Q: What is the target?

A: It is a bacterial STAS domain-containing protein, possibly just one domain of it, and the binder is a nanobody. All structures and binding effects described here are computed, not measured.

Q: These are the starting sequences, each numbered sequentially rather than by an antibody scheme.

Target: MGYPYVLRAGGPLQVSTVHPAQRVIRAPAVLGLPTREEFRHAANELMDEMAEGNGQLVVDLSETREVDSSGLNVLVMIHRHASDRRQAVVLRGVGPQLEYLLVLTKLDDLFAFEPGVPTPPRG

Starting nanobody: QVQLQESGGGLVQPGGSLRLSCAASGDVSSIFLMGWYRQSPGKQRELVATILSDGDTVHVYSVKGRFTISRENAKNAWYLQMNSLKPEDTGVYYCHAVRQSFSGSWGQGTQVTVSS

Where does the nanobody sit?

A: On a largely helical surface. Its CDR1 residues F32 and L33 and CDR3 residues H96, V98 and F102 cover a patch around the target's L101, L104 and T105. CDR2 meets the target's R36, N73 and V76, while framework Y37 hydrogen-bonds to the backbone of target T105.

Q: Could F32Y, D56G and F102H together cost the binder some of its grip?

A: Yes, the predicted grip loosens. Originally, binder F32 rests on the target's S69 and L101, F102 lies against Q97 and L101, and D56 grazes M77. The mutant cannot be placed reliably. Making both rings more polar may be unfavourable beside a leucine, but no single substitution can be blamed.

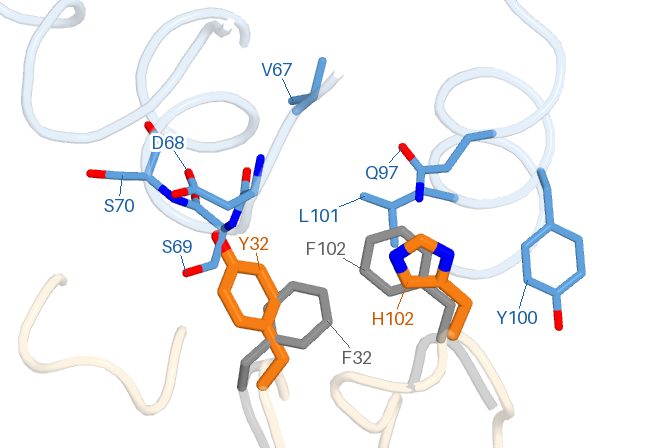
F102H and F32Y are overlaid on the earlier pose near S69, Q97 and L101, with old side chains gray, new ones orange and target residues blue. These views use one predicted model apiece and draw its polar contacts as dashes; the description keeps to bonds found in a majority of the models.

Q: Suppose T50Q were introduced into CDR2. What would happen to binding?

A: It would probably weaken. Binder T50 only brushes the target's L107, and with glutamine the position of the nanobody becomes uncertain. A longer polar side chain may be a poor match for that hydrophobic neighbour.

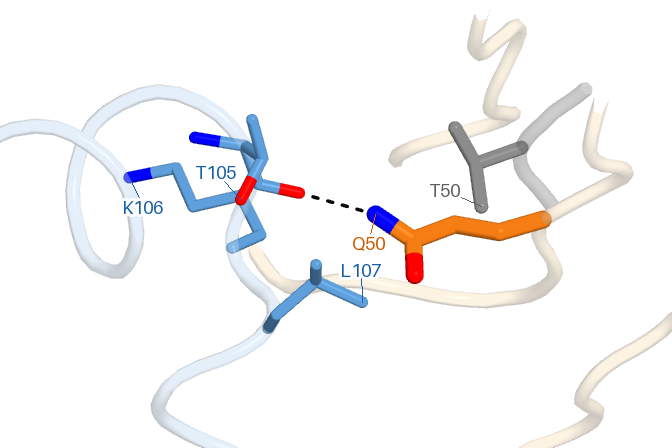
T50Q is shown with target residues T105, K106 and L107.

Q: What is the impact of F32N on binding strength?

A: Predicted strength decreases, and no dependable pose emerges. Asparagine is small and polar, so it presumably cannot replace the broad surface that the binder's phenyl ring lays against target S69 and L101.

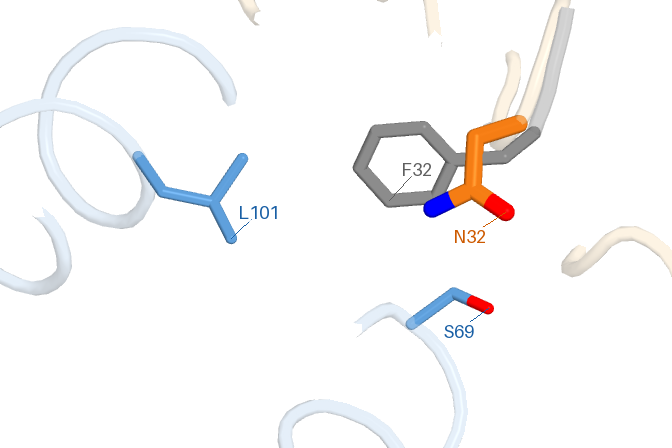
F32N is overlaid on the earlier pose beside target S69 and L101.

Q: Is complex formation favoured or disfavoured by V58I, S103T and G104Q?

A: Disfavoured, in the prediction. Binder V58, in CDR2, nestles against target V76 and L110, while S103 and G104, in CDR3, skim the target's L104. All the replacements add bulk, so crowding is possible, but the mutant's placement is too uncertain to tell.

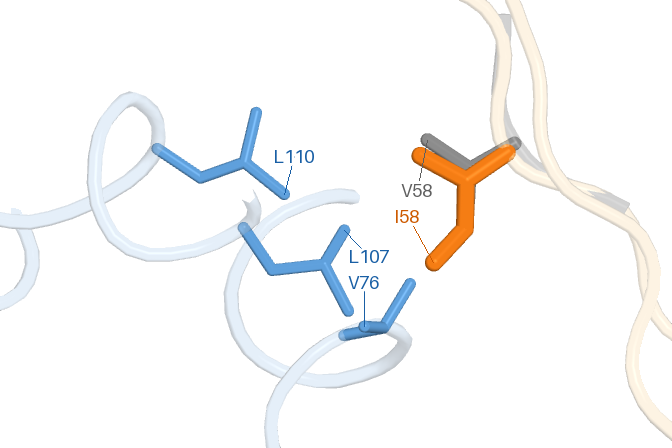
V58I is overlaid on the earlier pose near target V76, L107 and L110.

Q: How should F32L rank against the current lead, which is still the starting design?

A: Below it in predicted binding. Leucine keeps the position hydrophobic, yet no reliable arrangement replaces the ring's contacts with target S69 and L101. This suggests that size or flatness matters as well as greasiness.

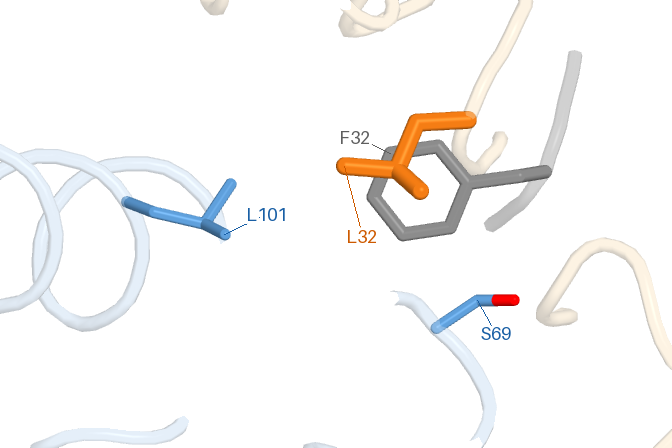
F32L is shown beside target S69 and L101.

Q: Could D54V cost the binder some grip?

A: Yes, the modelled grip loosens. Binder D54, in CDR2, forms a salt bridge with the target's R36. Valine has no charge to offer the arginine, which plausibly explains the result, though the mutant has no trustworthy pose to inspect.

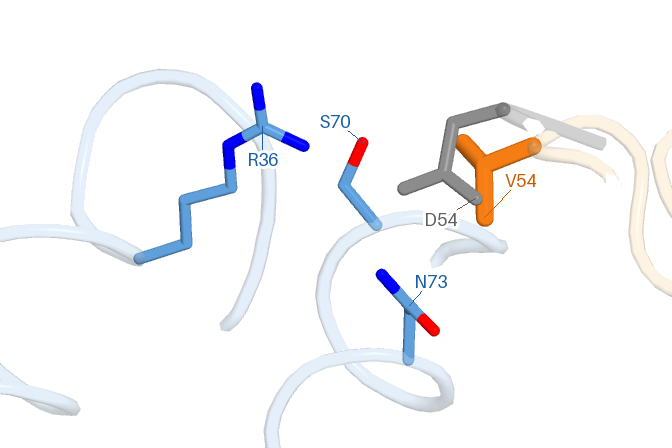
D54V is shown with target R36, S70 and N73.

Q: Suppose the binder carried G104L. What then?

A: Binding would probably weaken. The glycine is at the edge of contact with the target's L104, and the mutant's docking is unresolved. Leucine, like the glutamine tried here, may need room or a backbone shape that is unavailable, but the contacts do not settle it.

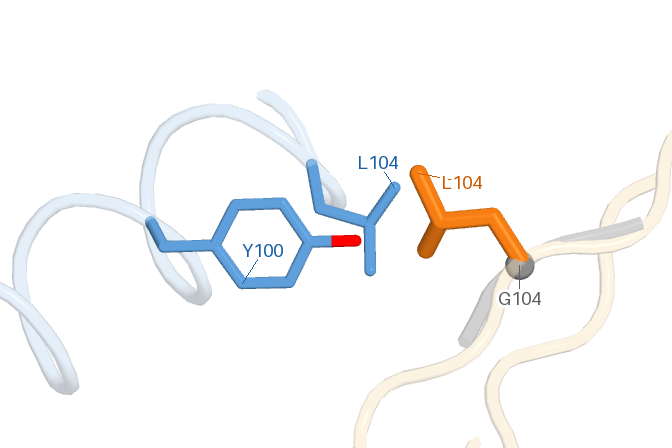
Binder G104L is overlaid on the earlier pose near target Y100 and L104.

Q: What impact do T50I, S53R and D54E have together?

A: Predicted binding strength increases, and this mutant becomes the current lead with all three substitutions. Where binder T50 only brushed target L107, I50 sits against both V76 and L107, a natural hydrophobic match. E54 keeps the salt bridge to target R36 and, with its longer reach, adds a hydrogen bond to N73. Binder position 53 has no lasting contact before or after. Positions 50 and 54 look the likelier contributors, but neither is isolated.

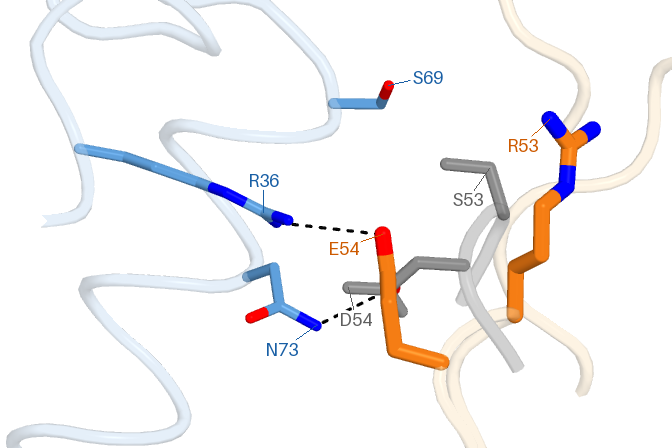
D54E and S53R are shown with target R36, S69 and N73.

Q: Is complex formation favoured or disfavoured by M34I, I50T and G104Q?

A: Strongly disfavoured, by prediction, with no credible pose. Threonine takes away part of the hydrophobic surface that binder I50 presents to target V76 and L107. Binder M34, in CDR1, and G104 make no consistent target contact in the current lead, but could affect the nanobody's own shape, so the loss cannot be assigned to position 50 alone.

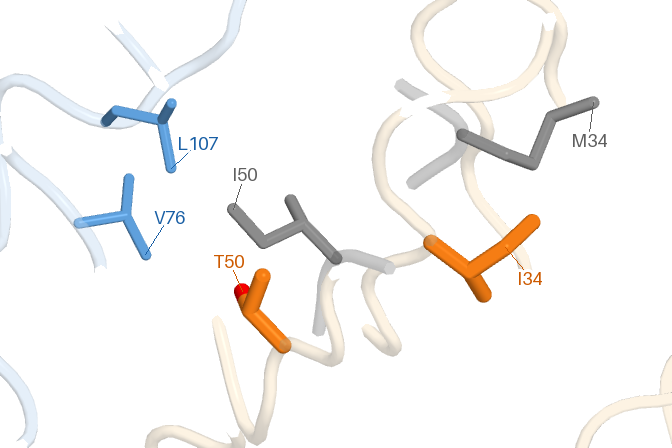
I50T and M34I are shown with target V76 and L107.

Q: How should F32L rank against this newer lead?

A: Below it, as computed. Binder F32 now touches target S69 and L72, whereas leucine retains only S69, and the nanobody shifts. Its L52 trades target V76 for S69, its V58 leaves L110, and D56 takes over from E54 in the salt bridge to R36. Binder K64 also comes close to the target's R80, pairing like charges. The ring seems to help hold the whole binder in register.

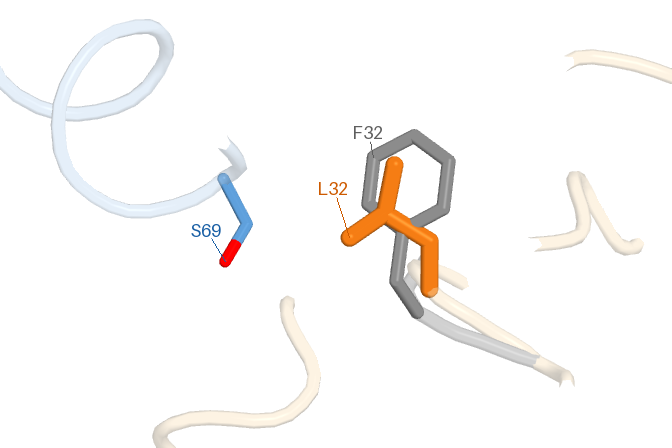
F32L is shown near target S69, with the old binder laid onto the new pose.

Q: Could Q100E, in CDR3, cost the binder some grip?

A: No, the predicted grip tightens, and E100 is carried into the current lead. Binder Q100 makes only glancing contact with the target's S69, while glutamate hydrogen-bonds to it. The two side chains are almost the same size, so the gain probably reflects a carboxylate being a stronger acceptor for the serine hydroxyl.

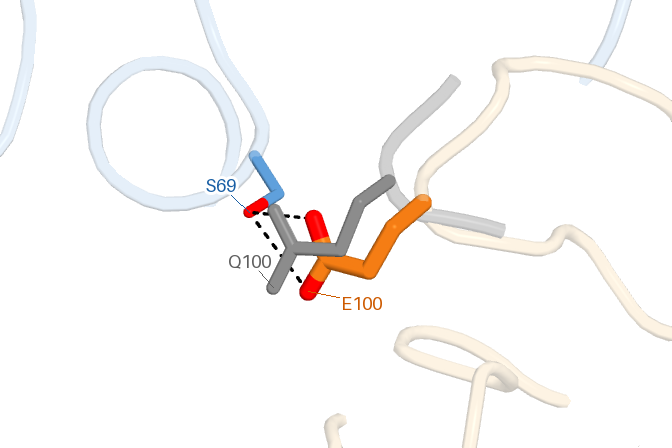
Q100E is shown beside target S69.

Q: Suppose L52R were introduced into CDR2. What would happen?

A: Binding would probably weaken sharply. Binder L52 lies against the target's N73 and V76, and the arginine mutant finds no convincing placement. A long, charged side chain is likely costly to bury against this partly hydrophobic stretch of helix.

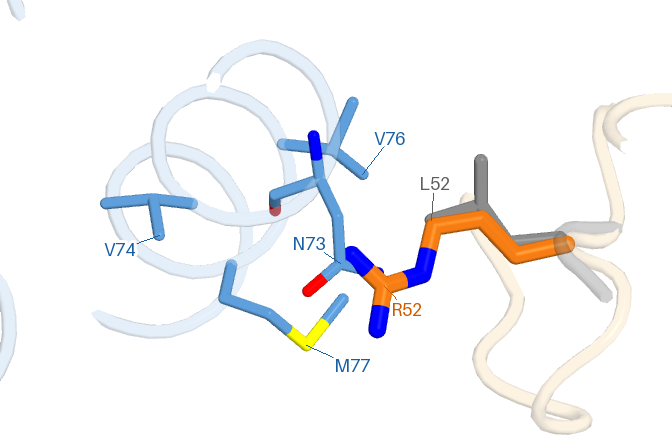
L52R is overlaid on the earlier pose near target N73, V74, V76 and M77.

Q: What is the impact of E54Y, V98S and S103Y?

A: Predicted strength falls steeply, and the pose becomes uncertain. In the current lead, binder E54 is only loosely in touch with target R36 and N73, V98 presses on the target's L104, and S103 skims that same leucine. The mutant removes a negative charge near an arginine, makes a hydrophobic contact residue polar and adds bulky rings. Any of these could contribute.

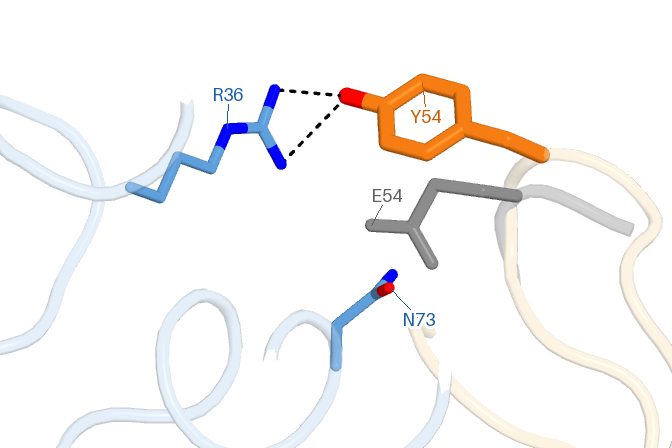
E54Y is shown with target R36 and N73.

Q: Is complex formation favoured or disfavoured by L52F?

A: Strongly favoured in the prediction, so F52 joins the current lead. Phenylalanine keeps the leucine's contacts with target N73 and V76 and extends to L72, while binder V58 gains contact with target R80. The broad, uncharged ring appears to cover this helix face more fully than leucine does, without the burial cost of arginine.

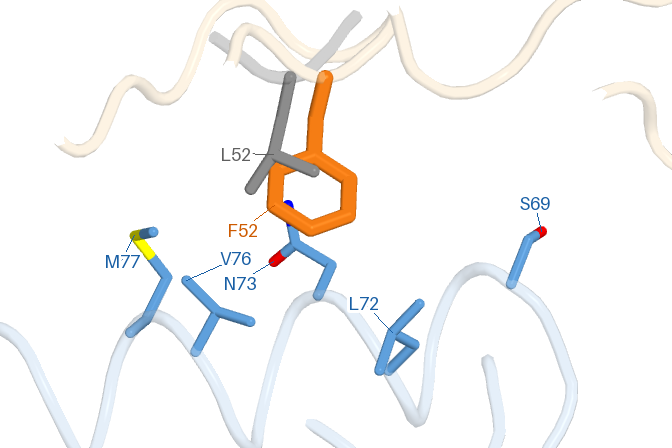
L52F is shown with target S69, L72, N73, V76 and M77.

Q: How should F52I rank against the current lead?

A: Far below it in predicted binding. Isoleucine still meets target N73 and V76, but touches M77 instead of L72. Elsewhere, binder L33 loses target T105, V58 loses V76, and D56 loses its hydrogen bond to N73. New hydrogen bonds from binder R53 to S69 and E54 to N73, and a contact from V98 to T105, do not compensate. As with leucine, a smaller aliphatic side chain misses target L72, suggesting that the ring's reach matters.

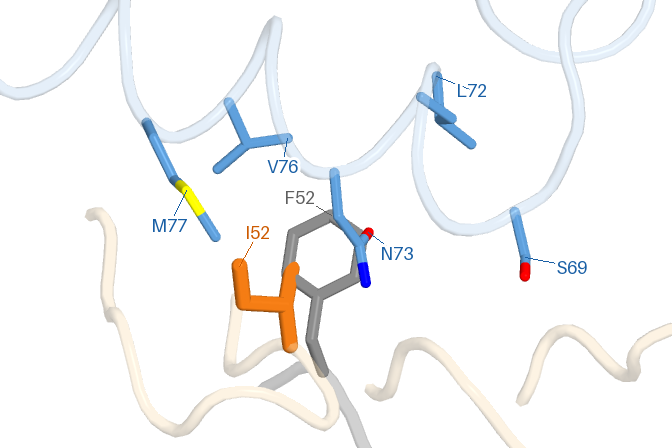
F52I is shown with target S69, L72, N73, V76 and M77.

Q: Could F32I cost the binder some grip?

A: Yes, the computed grip loosens. Isoleucine keeps target S69 but gives up L72. Binder E100 loses its hydrogen bond to S69 and F102 loses contact with target D68, although D56 gains contact with N73. The ring at 32 may therefore support the neighbouring CDR3 as well as touching the target.

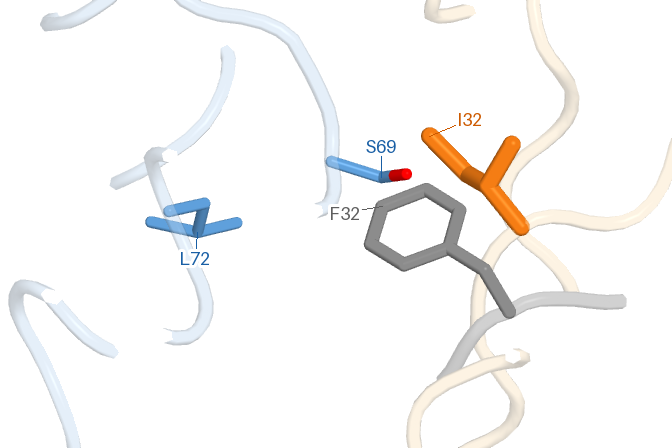
F32I is shown beside target S69 and L72.

Q: Which design is best overall?

A: The one carrying T50I, L52F, S53R, D54E and Q100E. It is predicted to bind far better than the start, with a confidently modelled interface.

Final nanobody: QVQLQESGGGLVQPGGSLRLSCAASGDVSSIFLMGWYRQSPGKQRELVAIIFREGDTVHVYSVKGRFTISRENAKNAWYLQMNSLKPEDTGVYYCHAVRESFSGSWGQGTQVTVSS

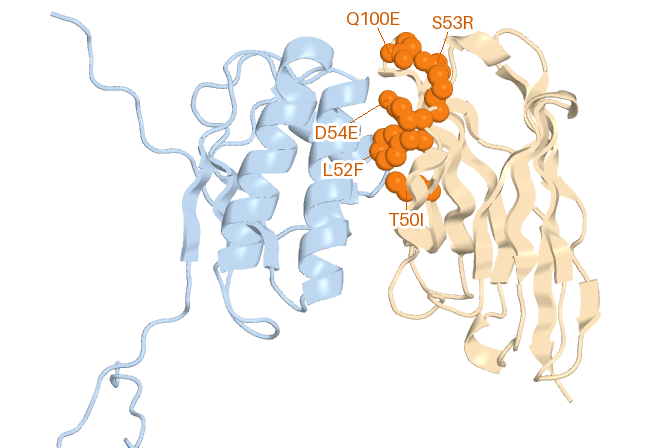
The whole final complex is shown with the target pale blue, the binder pale orange and side chains that differ from the start as orange spheres.

Q: What does this target want from a binder?

A: The predictions favour phenylalanine at binder positions 32 and 52, both reaching target L72, with F32 also on S69 and F52 on N73 and V76. They favour an acid at 54 facing target R36 and glutamate at 100 facing S69. Isoleucine at 50 appears to suit target L107, though it was never introduced alone.

In the final model, binder L33, Y37, H96, V98 and F102 cover the target's stretch from Q97 to K106, and V58 rests on V76 and R80. Binder D56 and K64 form salt bridges with target R80 and D84, respectively. These contacts look worth preserving, although their individual contributions are untested.

The predictions argue against smaller side chains at binder position 32, aliphatic or positively charged ones at 52, glutamine at 50, loss of the acid at 54, and bulk in place of G104.